The target is 4a-hydroxytetrahydrobiopterin dehydratase from Chloroflexota, possibly a single domain of it: MSDVLLDHDQVRALLDEAGLTAWKVVENALERTFATEGWPTSLLLTNAIGYICEAAWHHADIHVSYNRVVVHLTTHSAGGITMKDVELARKIEEITMWRPAEGAALSGIQRPFVS

The starting binder is a nanobody (VHH): QVQLVESGGGSVQAGGSLRLSCAASGNNVYDYRMGWFRQAPGKEREGVAALSRLLGNTYYADSVKGRFTVSLDNAKNTVYLQMNSLKPEDTALYYCAALRLASIKRKDKFEGYKYWGQGTQVTVSA

Co-folded model of the target and the binder:
Amino acid sequence: MSDVLLDHDQVRALLDEAGLTAWKVVENALERTFATEGWPTSLLLTNAIGYICEAAWHHADIHVSYNRVVVHLTTHSAGGITMKDVELARKIEEITMWRPAEGAALSGIQRPFVS
Amino acid sequence: QVQLVESGGGSVQAGGSLRLSCAASGNNVYDYRMGWFRQAPGKEREGVAALSRLLGNTYYADSVKGRFTVSLDNAKNTVYLQMNSLKPEDTALYYCAALRLASIKRKDKFEGYKYWGQGTQVTVSA
Repeated sequence: MSDVLLDHDQVRALLDEAGLTAWKVVENALERTFATEGWPTSLLLTNAIGYICEAAWHHADIHVSYNRVVVHLTTHSAGGITMKDVELARKIEEITMWRPAEGAALSGIQRPFVS
Repeated sequence: QVQLVESGGGSVQAGGSLRLSCAASGNNVYDYRMGWFRQAPGKEREGVAALSRLLGNTYYADSVKGRFTVSLDNAKNTVYLQMNSLKPEDTALYYCAALRLASIKRKDKFEGYKYWGQGTQVTVSA
């Protein structure tokens, strides 16, 4: 059931449902481009995404550049985008873009980081 | 294949609170969008609140933002609508509805629902 192929209108509606405004449909995949503050941040982000994908047992194509990480999610066995891709995209975004709340004990990073 | 039963309706004075419950059976609603709707006499049914547990977002009609809260107890397969600061214009028959996430085709959060409860009456007196 989760391997049911979604058409592009369904995918866009689901991205909106999940609040995934930085993700878009590119051909048969979901794409997210993260801007980073340099190579160490790009590697840290890639490792975090890799961990999430492994835990989910659904894997992304990840392109790492000096100041950018591009993630593609697709379900090869279905030939396109399924709910697996949408669910994983939400989890990736949730974890990578998490920041401490205003007024929390954690102050969070005070300089540009990942976007 | 989902049956929905609302409860918790009743009469309350303006400013009061009520909590509606929607018990789901036949299927777990973890991968559904759950919605609350209402219909006042002589008016069209309107969306009130929606929640998708799997995708994590909640949505509210402007008329209820800040006063109503939708939530889901996944273990009990039950959706709640906490209604605070009730007004006479909130008087309506309230419905619970469900739609599988994989069946969503449009961005409107109050469109396309397939499964409906029979409703519970909420009456708010001045």

Numbering runs sequentially along each chain and follows no antibody scheme. The site spans two helical stretches of the target, Asp9 to Ala18 and Met83 to Arg90, plus loop residues near the N-terminus. It mixes acidic and hydrophobic side chains. All structures and changes in binding described here come from computation, and none has been measured.

At the start, target Glu17 forms salt bridges with binder Arg33 and Lys109 and a hydrogen bond with binder Ser52, while its backbone bonds to binder Asn57 and Tyr59. The binder's CDR2 also reaches target Glu87 and Arg90, and CDR3 lies along the helix from target Gln10 to Glu17. Each design adds one mutation to the template, meaning the best design so far.

S103L puts a leucine in place of a CDR3 serine that only grazes target Gln10. The mutation is predicted to be harmless but brings no gain, so the template stays. Leu103 is just as marginal a neighbour of Gln10, which suggests that the extra hydrophobic surface finds little to cover.

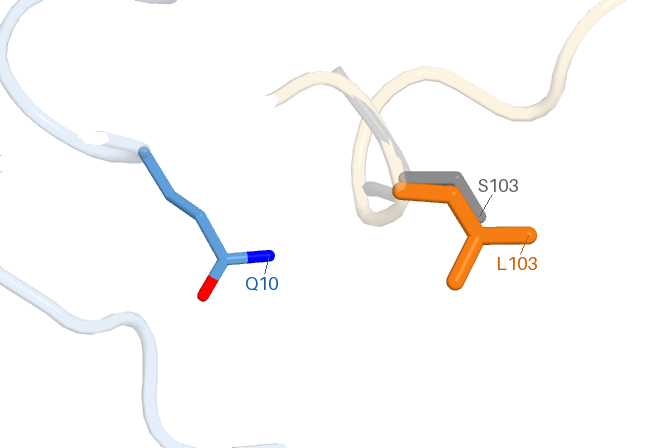
S103L beside target Gln10, with the old side chain in gray, the new one in orange and target residues in blue. Throughout, dashed lines are the polar contacts of just the one model drawn; the description keeps to bonds found in a majority of the models.

V29L lengthens a CDR1 valine that has no consistent contact with the target. The design scores about level with the template and is not kept. Leu29 also stays clear of the target, so the position probably lies outside the interface. Binder Leu101 loses its contact with target Glu17 at no evident cost.

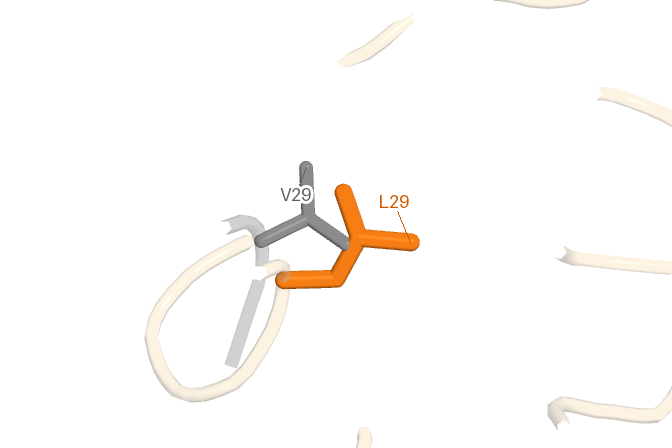
V29L, with no target residue near enough to be drawn.

R106I swaps a CDR3 arginine, in faint contact with target Ala13, for a branched hydrophobic residue. It is predicted to impair binding and is dropped. The complex can no longer be modelled with confidence, which so faint a contact does not explain. The arginine may support the loop's shape or complement the site's negative charge.

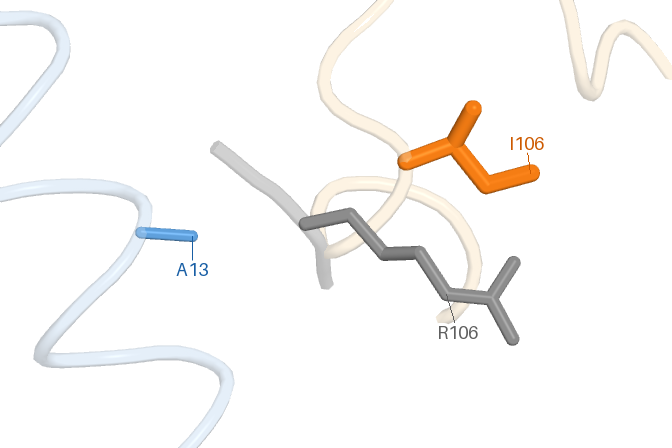
R106I and target Ala13.

L101V shortens a CDR3 leucine that rests against target Glu17. This design scores far below the template. No reliable binding arrangement emerges, so the reason is conjecture: valine has less reach and branches next to the backbone, which could leave a gap or distort the loop.

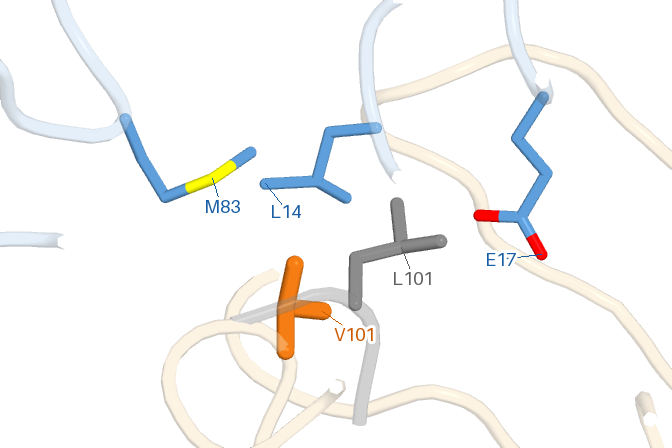
L101V with target Leu14, Glu17 and Met83.

N57S trims the CDR2 asparagine that hydrogen-bonds to the backbone of target Glu17. The design is predicted to bind more tightly and becomes the template. Ser57 keeps the bond, while binder Leu101 shifts from Glu17 to target Met83, and binder Ile104 and Lys109 give up their contact and salt bridge with Glu17. A smaller polar side chain may let the loops settle more comfortably around this crowded glutamate.

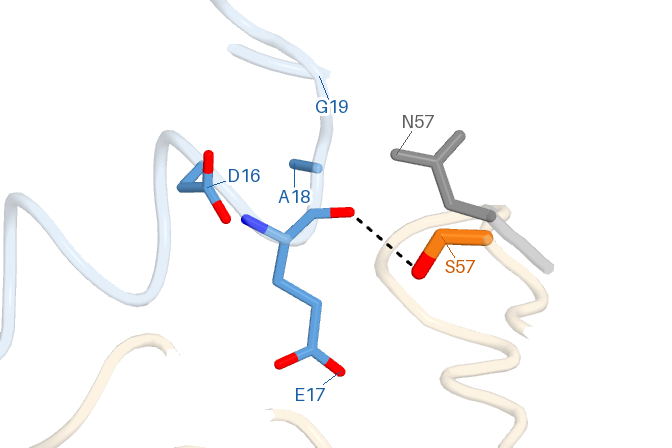
N57S with target Asp16, Glu17, Ala18 and Gly19.

K107R keeps the positive charge at a CDR3 position where lysine now only brushes target Ala13 and Asp16. Predicted binding is essentially unchanged, and the lysine stays. Arg107 finds no lasting partner. Elsewhere, binder Tyr30 bonds to target Glu87 and binder Leu54 meets target Met83, but binder Ser52 and Ser57 each lose an interaction with target Glu17, so gains and losses may cancel.

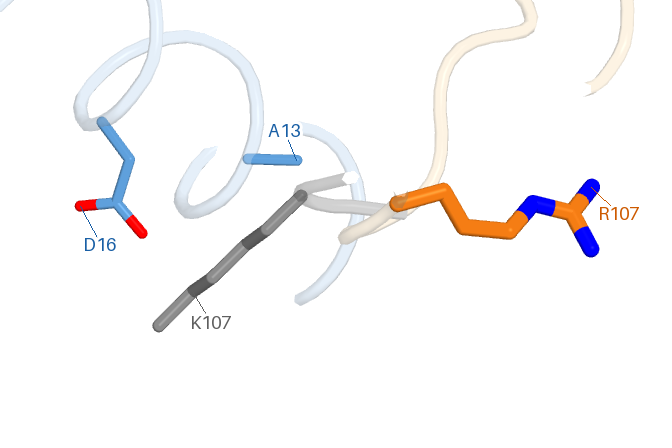
K107R near target Ala13 and Asp16.

K105M replaces a CDR3 lysine lying against target Gln10 with an uncharged chain of similar length. The mutation is predicted to be very harmful, and the binder's placement becomes uncertain. Since methionine could offer similar packing, the likely loss is the positive charge, close to target Asp7 and Asp9.

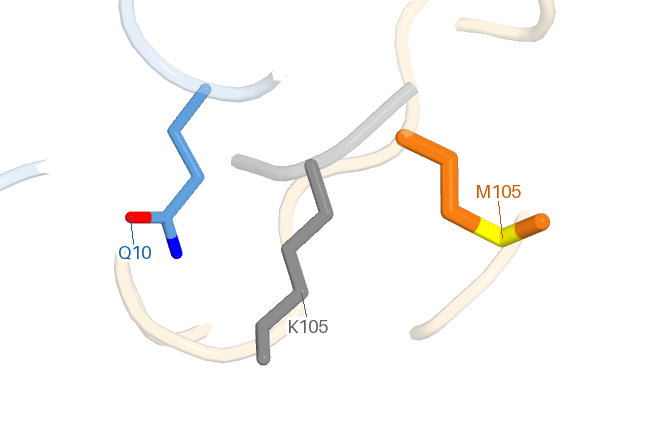
K105M and target Gln10.

R100P introduces proline into CDR3, where the arginine makes a glancing contact with target Met1. The design heavily underperforms the template in silico and yields no dependable model of the complex. That contact seems too slight to account for this. Proline restricts the backbone and removes its amide hydrogen, so it may reshape the loop.

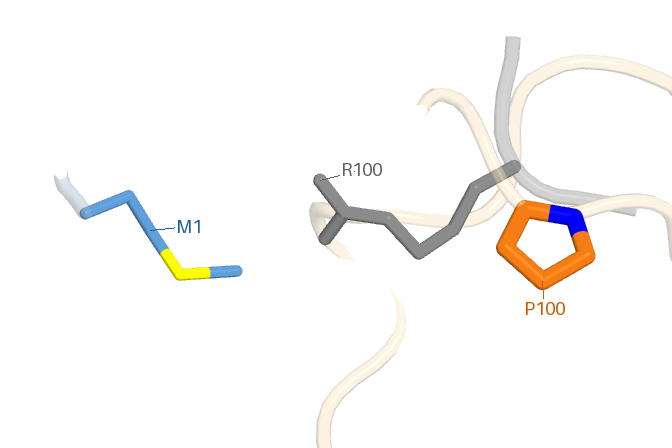
R100P overlaid on the template's pose, with target Met1.

I104S exchanges the CDR3 isoleucine that sits against target Leu14 for a small polar residue. Binding is predicted to be much weaker, with no trustworthy placement on the target. Serine probably cannot supply the hydrophobic cover that isoleucine gives this face of the helix.

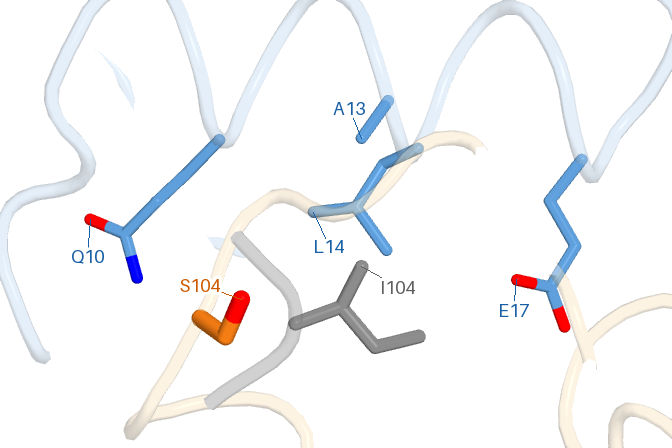
I104S overlaid on the template's pose, with target Gln10, Ala13, Leu14 and Glu17.

R33H changes the CDR1 arginine that forms a salt bridge with target Glu17. It is predicted to impair binding severely, and the binding arrangement is left unresolved. Histidine is shorter and mostly uncharged at neutral pH, so it is unlikely to reproduce the ion pair at the centre of the site.

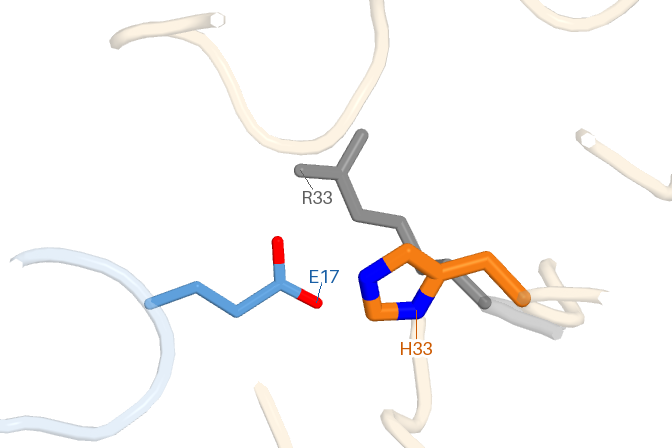
R33H overlaid on the template's pose, with target Glu17.

L54M alters a CDR2 leucine that leans on target Glu87 and bonds through its backbone to target Arg90. The design outperforms the template in silico, and L54M is carried forward with N57S. Met54 keeps the Glu87 contact without the Arg90 bond. Binder Tyr30 gains a hydrogen bond to Glu87, and binder Ser52 lets go of target Glu17. The flexible, unbranched methionine may fit this helix more easily and leave room for the tyrosine's bond.

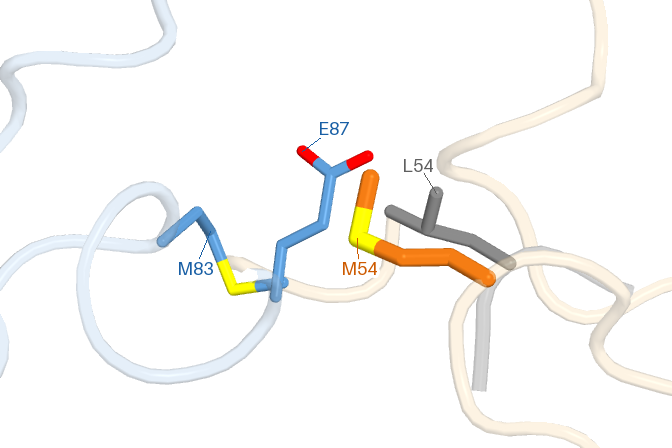
L54M with target Met83 and Glu87.

I104Y places an aromatic ring where the binder's isoleucine meets target Leu14. This design scores below the template and is set aside. Tyr104 contacts target Ala13 and Leu14 and hydrogen-bonds to target Glu17, as binder Ser57 now does, but binder Lys109 loses its salt bridge with target Asp16. The ring may displace the rest of CDR3 enough to outweigh the added contacts.

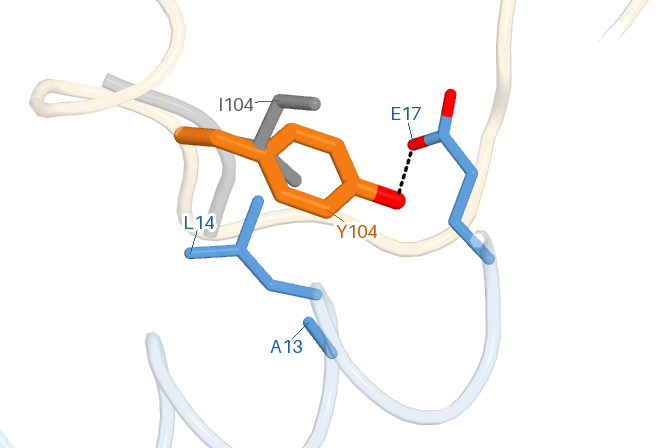
I104Y with target Ala13, Leu14 and Glu17.

L55I moves the branch point of a CDR2 side chain that lies over target Glu17 and Ala18. The design is predicted to bind much more weakly. Ile55 keeps both contacts and adds a backbone bond to target Arg90, binder Ser52 regains its bond to Glu17, and binder Leu101 takes over from Ile104 on target Leu14. These changes do not readily explain so large a drop, though branching beside the backbone may alter how the binder sits.

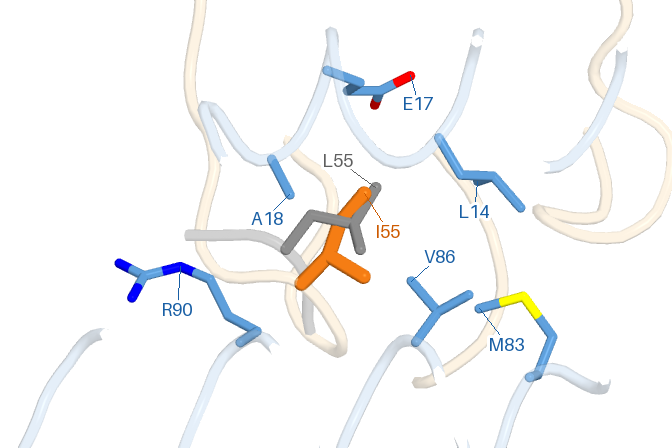
L55I among target Leu14, Glu17, Ala18, Met83, Val86 and Arg90.

K105R substitutes arginine for the CDR3 lysine alongside target Gln10. The mutation is predicted to improve binding and joins the template. Arg105 keeps the Gln10 contact and forms a salt bridge with target Asp7, while binder Ser57 gains a hydrogen bond to target Glu17. Taken with K105M, this suggests that the position needs a positive charge, and that arginine's reach brings it to the aspartate.

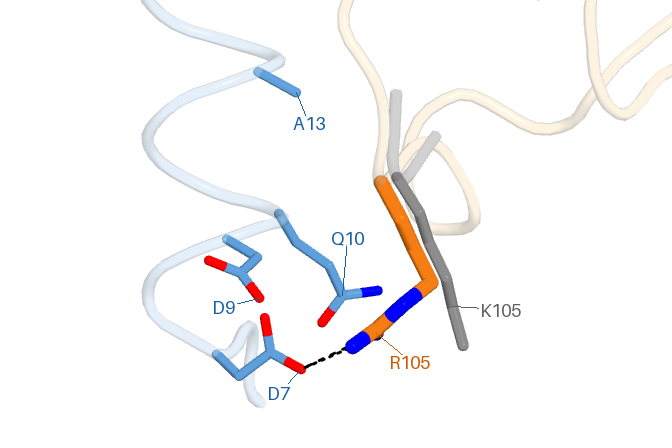
K105R with target Asp7, Asp9, Gln10 and Ala13.

I104Y is now made on the template carrying Arg105, where binder Ile104 still contacts target Leu14. It is predicted to be strongly harmful. Tyr104 again meets target Ala13 and Leu14 and bonds to target Glu17, and binder Leu55 gains a contact with Leu14. However, binder Lys107 and Lys109 both leave target Asp16, and binder Tyr59 loses its bond to the Glu17 backbone. In both templates, tyrosine appears too bulky to fit without disturbing its neighbours.

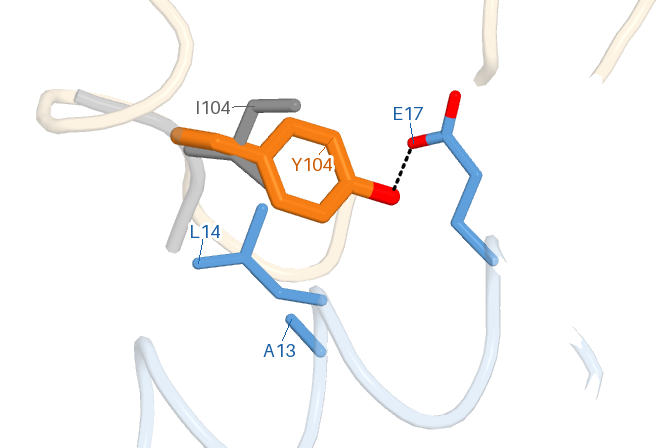
I104Y in the Arg105 template, with target Ala13, Leu14 and Glu17.

L55Y brings a tyrosine to the CDR2 position where leucine covers target Glu17 and Ala18. The design underperforms in silico by a wide margin. Tyr55 keeps those contacts, extends to target Val86 and Arg90, and bonds to Arg90 through its backbone. Binder Ser52 and Leu101 regain contact with Glu17, but binder Ser57 retreats to that residue's backbone, and binder Tyr30 no longer lies against target Glu87. Together with L55I, this suggests that leucine's shape matters more here than added contact.

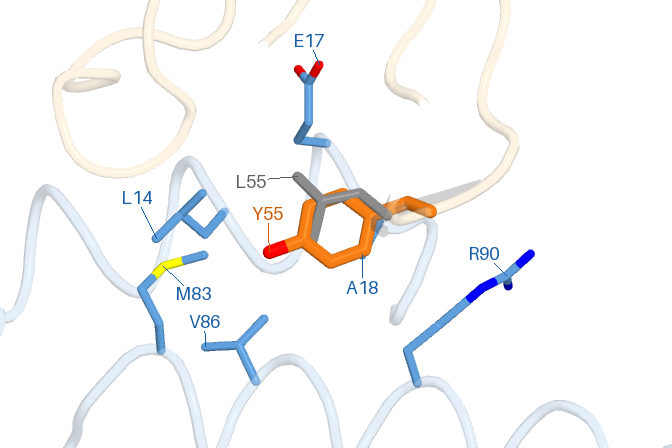
L55Y among target Leu14, Glu17, Ala18, Met83, Val86 and Arg90.

The best design overall is L54M/N57S/K105R, which is predicted to bind far more tightly than the starting nanobody and has a confidently modelled interface.

Its sequence is: QVQLVESGGGSVQAGGSLRLSCAASGNNVYDYRMGWFRQAPGKEREGVAALSRMLGSTYYADSVKGRFTVSLDNAKNTVYLQMNSLKPEDTALYYCAALRLASIRRKDKFEGYKYWGQGTQVTVSA

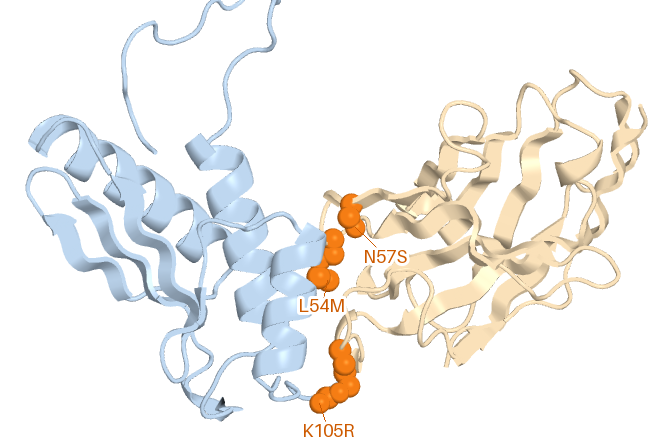
The whole final complex, with the target in pale blue, the binder in pale orange and the side chains of L54M/N57S/K105R as orange spheres.

The predictions favor a binder that surrounds target Glu17, with a salt bridge from Arg33, a small hydrogen-bonding serine at position 57 and Tyr59 bonded to the glutamate's backbone. They also favor positive charge along CDR3, where binder Arg105 pairs with target Asp7 and binder Lys109 with target Asp16. The hydrophobic positions call for well-fitted, nonaromatic side chains: binder Leu55 over target Glu17 and Ala18, Leu101 on target Met83, Ile104 on target Leu14, and Met54 against target Glu87, which also bonds to binder Tyr30.

The substitutions tried at binder positions 29, 103 and 107 make little predicted difference. The changes to avoid are removing the positive charge at 33, 105 or 106, putting proline at 100, branching next to the backbone at 55 or 101, shrinking 104 to serine, and enlarging 55 or 104 to tyrosine. At this site, the predictions favor matched charge and shape over a larger side chain that touches more of the target.